Scientist: The target is a phage gp6-like head-tail connector protein from Betaproteobacteria.

Target sequence: MPLISMDLALAHLRAESGDEDILIRLYADAAVQAVCDYTERQFYPDQAQLDAAMLAGTAGDAPKVATASVLAAALLMLGHLYANREDTVVGVSVAELPMGAKSLLSSYRVGMGA

Starting minibinder: SDEDKKNRKLIMILEVLRDTLEGAYESKEDKEKILKVISIIPKLVIEVVEEDGIKNEEVKELIKEVLEESFEIIVDLENN

Here is the predicted structure of the unmutated complex.
């Protein structure tokens, strides 16, 4: 179960389900990946999914259940990608987290005492 | 200061949650889909309160505003 559901993504973006669904799903997954890359952690939406991944040996690096701070950061990144979608392919690198999102994630970075 | 940084993080989290709450309500989607999204917001706000402890007045007001708006929207959707 993804950290950002389609319902949550559509709500955050004020978008309707329709022609953009595949793109929005792609941006939501990219936003979560950017958060994971920045923190060098894998985040899970709840303890049950984290436990299942641990048992399956697929939990990844420094796994943790996402908090409201982590979710807010991922949503900010999603909003950033969506806002820049028309400029994206060639002329815009949108992989870097916005400064607000980085601020929300500072305590979760590996080696920061988390 | 460290307290100021903490309070700014809390405000940012709460503003994202309020924006998402309002976005869900404005979406004109299925009432049941909107309720699924909106119903998680109070839980996340409670997580913020429990995790960080709250002394700042602006943060306290924003918590109150998000919770009140969440419940008002839920009641509106259930009655209409």

Colleague: Every structure here is modelled, and every effect on binding is predicted rather than measured.

Scientist: What does K28P+E29L do in the binder's loop?

Colleague: Predicted affinity is higher, and this mutant becomes the template. K28 had no stable partner, whereas proline rests against target E16. Leucine trades E29's hydrogen bond to the target's S17 backbone for packing against target D7, which binder K33 now touches too. Nonpolar packing may suit this edge, though either change could be responsible.

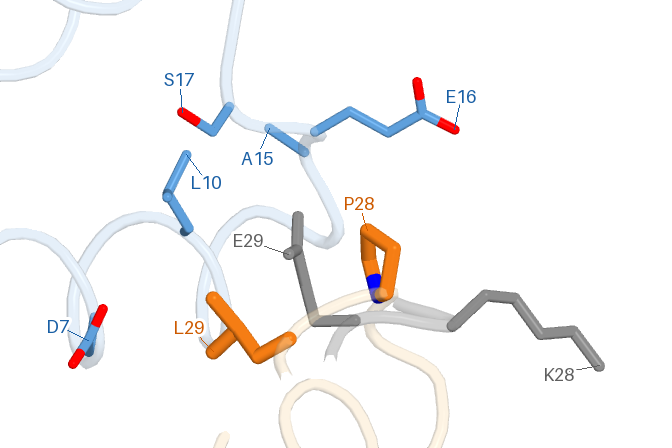
K28P+E29L near target D7, E16 and S17, with old side chains gray, new ones orange and target residues blue. Only one of the repeated predictions is pictured each time, with dashes for its possible hydrogen bonds; the discussion ignores those that don't recur across predictions.

Scientist: And A24D+L44M?

Colleague: It is expected to be a far weaker binder, so the template stays. A24 grazed target A11 and L44 lay against target A68, but the mutant cannot be placed reliably. A charge or a longer side chain may fit poorly beside those alanines.

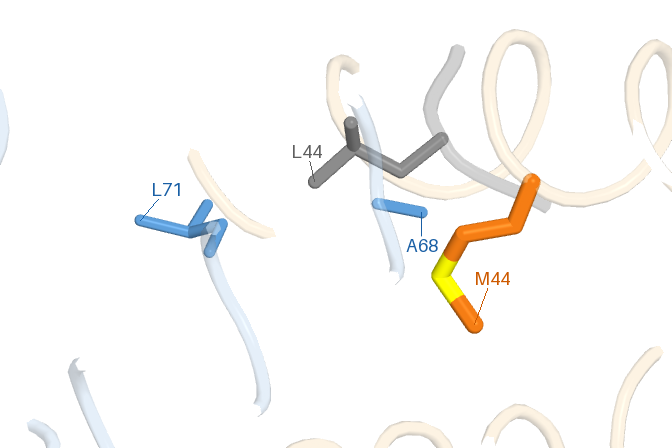
L44M overlaid on the template's pose, beside target A68 and L71.

Scientist: What about I13T, in helix 1?

Colleague: The modelled interface improves, and we keep the change. Threonine retains isoleucine's packing against target A68, S69 and A72, giving up L104. A smaller, more polar side chain probably fits better beside that serine.

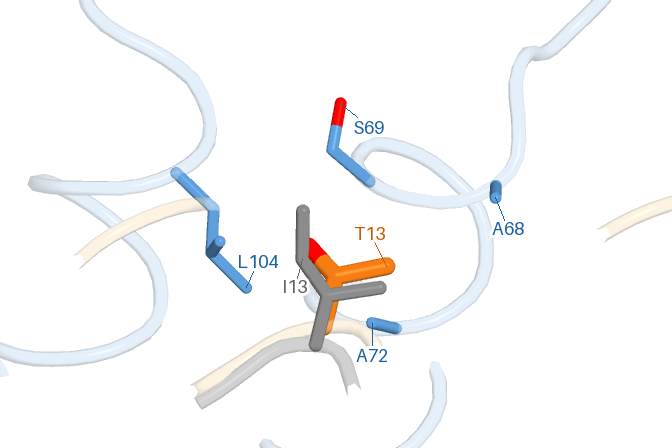
I13T with target A68, S69, A72 and L104.

Scientist: How does K9Q+S27G fare?

Colleague: It is predicted to boost binding, and both changes join the template. In helix 1, Q9 keeps lysine's hydrogen bond to target S106 and adds one to the target's S103 backbone. In the loop, glycine brushes target R14, where serine had no lasting contact. Binder P28 and V37 gain packing against target A15 and A11 respectively, and binder K36 forms a salt bridge with target D7. The amide, a more flexible loop or both could be helping.

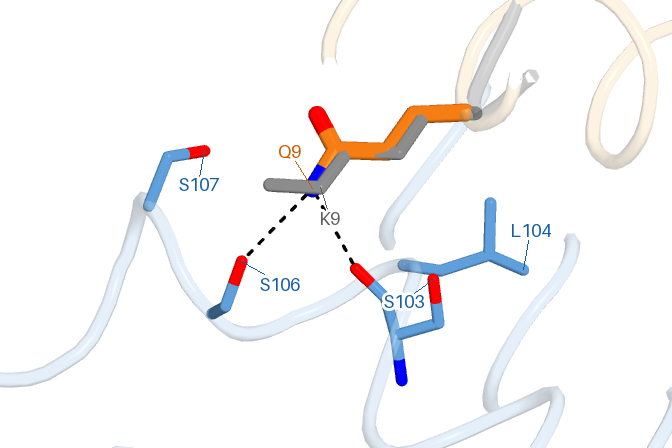
K9Q with target S103, L104, S106 and S107.

Scientist: What happens with T13K?

Colleague: Predicted affinity is far lower, so T13 stays. Threonine nestled against target A68, S69 and A72, while lysine yields no dependable bound arrangement. That patch probably cannot accommodate a long, charged side chain.

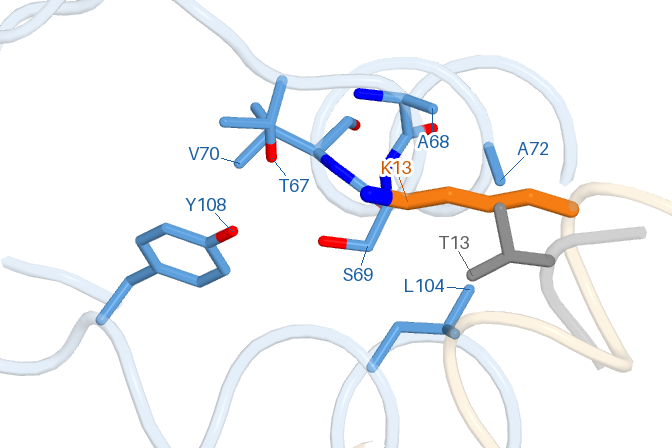
T13K overlaid on the template's pose, near target A68, S69 and A72.

Scientist: And M12I+E51D?

Colleague: Predicted affinity is about the same, and the template stands. In helix 1, isoleucine keeps methionine's contact with target L104 but misses G100. In helix 2, the shorter D51 loses glutamate's glancing contact with target T67 and Y108. Those contacts appear dispensable.

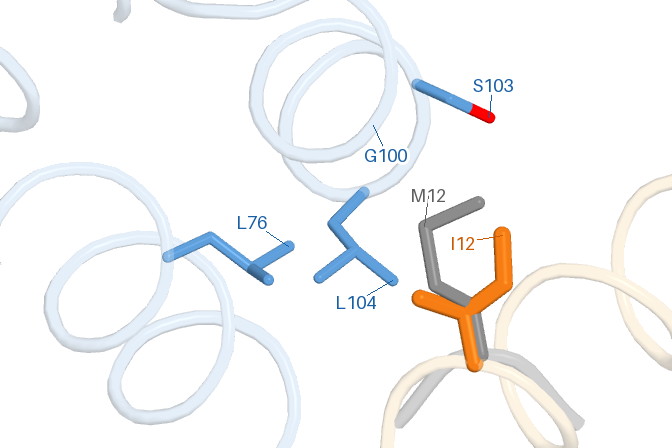
M12I with target L76, G100, S103 and L104.

Scientist: What about M12I+I34K+K55R?

Colleague: This mutant is expected to be a stronger binder and becomes the template. I12 again keeps target L104 and loses G100. Binder positions 34, in helix 2, and 55, in a loop, have no persistent target contact before or after, and binder K36 loses its salt bridge with target D7. The contacts don't explain the gain, and no single change can take credit.

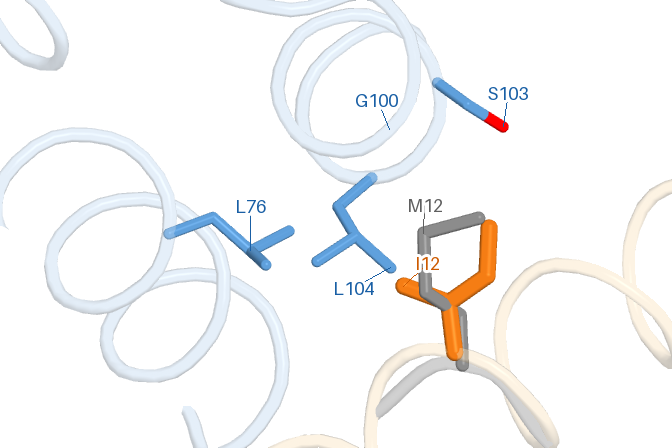
M12I beside target G100 and L104.

Scientist: Does R18Q+E57Q matter?

Colleague: Modelled binding is essentially unchanged, so neither is kept. These positions, in helices 1 and 3, don't engage the target whether charged or neutral.

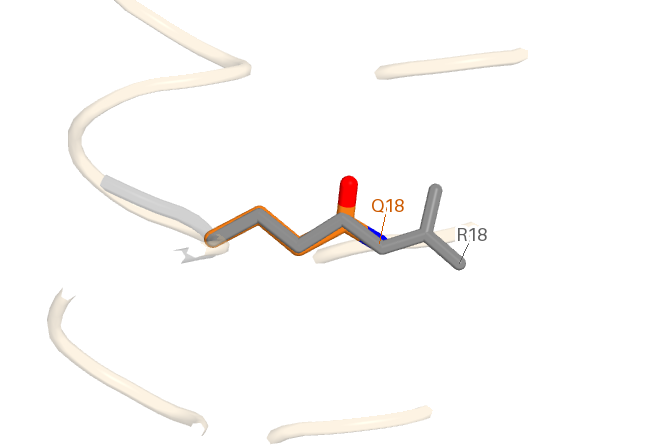
R18Q, with no target residue near enough to draw.

Scientist: And E22I+G53D?

Colleague: Predicted affinity holds level, and the template stays. Isoleucine skims target R14 as glutamate did, and loop position 53 remains unengaged. Binder E26 loses its salt bridge with R14, and binder E47 its packing against target T67, at no evident net cost.

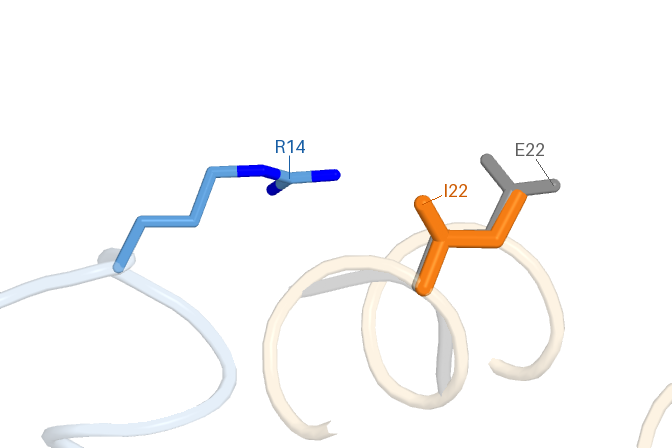
E22I beside target R14.

Scientist: What if the pairing is D2Q+E22I?

Colleague: Expected binding is again similar, so we keep the template. In helix 1, position 2 finds no regular partner either way, and position 22 still only grazes target R14. Its negative charge seems unnecessary.

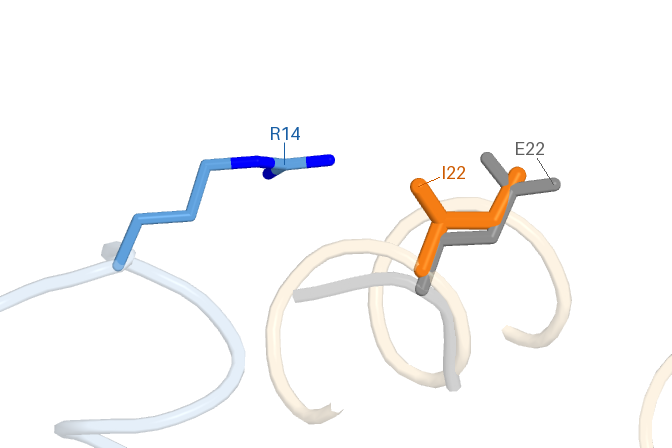
E22I and the target's R14.

Scientist: What does L44I do alone?

Colleague: The modelled interface is about as good, and leucine stays. Both isomers pack from helix 2 against target A68, suggesting either shape serves. Binder P28 gains contact with target R14, while binder E47 loses target T67.

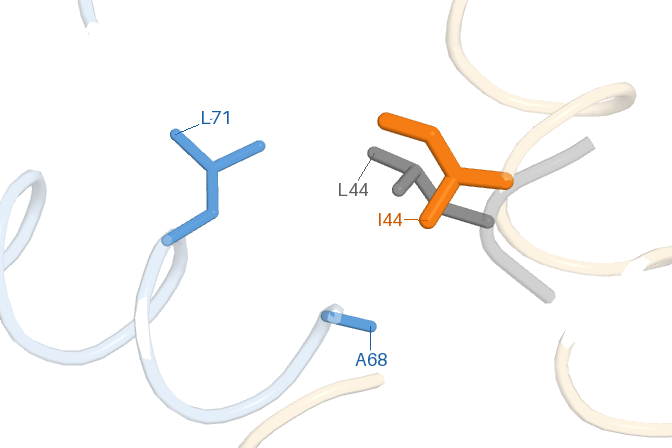
L44I with target A68 and L71.

Scientist: How about E26Q+V48W?

Colleague: The modelled interface deteriorates sharply, and both changes are dropped. E26's salt bridge with target R14 becomes a hydrogen bond. Tryptophan presses against target A68, which valine scarcely reached. Meanwhile binder L44 loses A68, binder V37 loses target A11, and binder T13 loses the hydrogen bond it makes to target S69 in the template. Since losing that salt bridge was tolerated earlier, I suspect tryptophan's bulk displaces helix 2, though its effect isn't isolated.

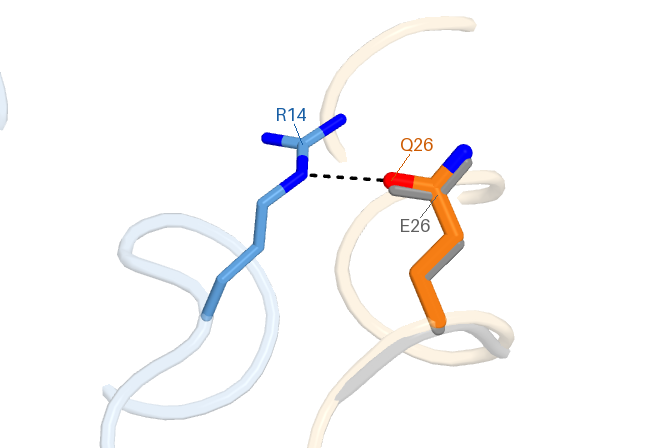
E26Q beside target R14.

Scientist: And D2Q+E15R?

Colleague: Little changes in predicted affinity, so the template stands. Neither helix 1 position holds on to the target before or after, which may be why the charge reversal is tolerated.

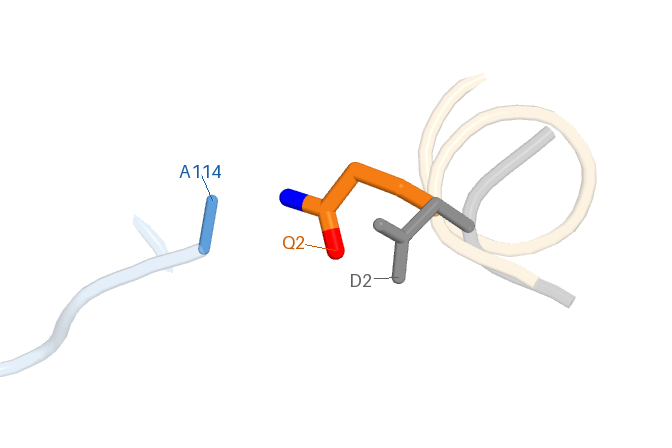
D2Q with target A114.

Scientist: What comes of S39A+E78L+N80Q?

Colleague: It is expected to bind about equally well and isn't carried forward. None of these positions has a settled target contact in either form, although binder K33 gains a salt bridge with target D7.

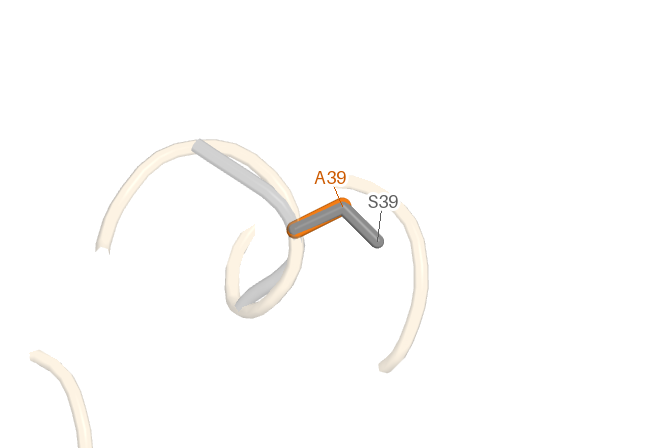
S39A, with no target residue within drawing distance.

Scientist: And D19F+L44I+E47D?

Colleague: Predicted binding is comparable, leaving the template in place. In helix 1, F19 replaces aspartate's salt bridge to target R14 with packing against target H12 and R14, keeping the backbone hydrogen bond. I44 still meets target A68, but the shorter D47 loses target T67, and binder T13 loses its hydrogen bond to target S69. Aromatic packing may offset the losses.

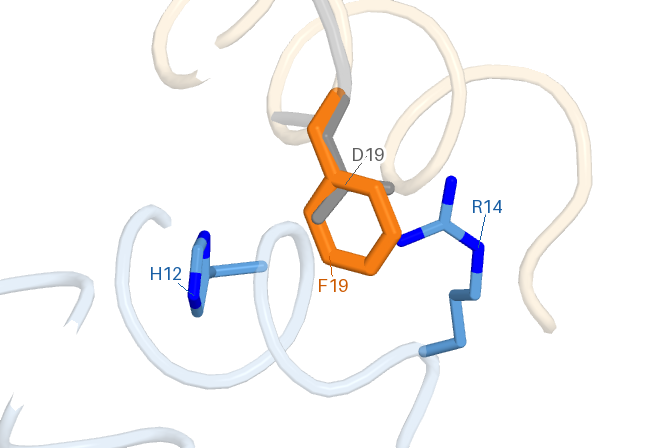
D19F with target H12 and R14.

Scientist: What about K33L+L44K+E47D?

Colleague: It is predicted to diminish binding, so it is set aside. L33 lies against target D7 as lysine did. K44 retains target A68 and adds hydrogen bonds to the target backbone at P45 and A66, while binder T20 gains target L75. However, D47 loses target T67, binder V37 loses target A11, and binder T13's hydrogen bond to target S69 disappears. Partly burying a charge at position 44 may cost more than its hydrogen bonds repay, but the other changes could contribute.

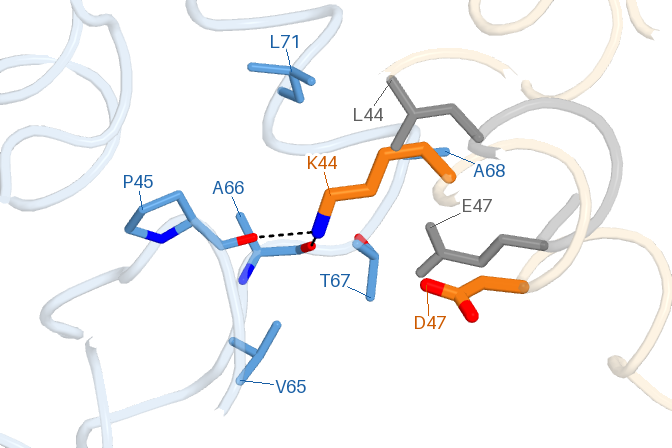
L44K+E47D near target P45, A66, T67 and A68.

Scientist: Which design comes out best overall?

Colleague: The template carrying K9Q+M12I+I13T+S27G+K28P+E29L+I34K+K55R. Its predicted affinity is far higher than the starting design's, and its interface is modelled with confidence.

Final sequence: SDEDKKNRQLIITLEVLRDTLEGAYEGPLDKEKKLKVISIIPKLVIEVVEEDGIRNEEVKELIKEVLEESFEIIVDLENN

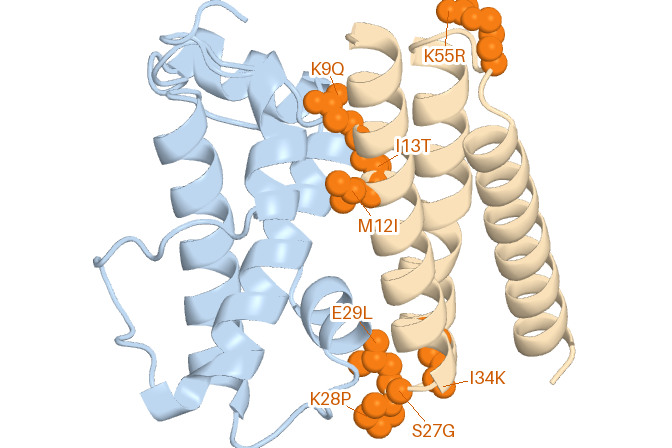
The final complex, with the target pale blue, the binder pale orange and side chains that differ from the start as orange spheres.

Scientist: So what does this target want from a binder?

Colleague: The predictions favor compact side chains along helix 1: I12 against target L104, T13 against target A68, S69 and A72, and V16 against target A72, L75 and L76. Polar groups flank them, with binder K5 and Q9 hydrogen-bonding to target S106, and binder T20 to target H12. Binder D19 and E26 pair with target R14, though neither salt bridge appears essential.

They also favor nonpolar packing from the loop and helix 2: P28 against target A15 and E16, L29 now against target L10 and A11, V37 against target D7, L8 and A11, and leucine or isoleucine at 44 against target A68.

The clearest thing to avoid is lysine at binder position 13. With less certainty, because these changes came in combinations, the predictions also disfavor A24D+L44M, tryptophan at 48 and lysine at 44. The surface around target A68 seems to prefer modest, uncharged side chains.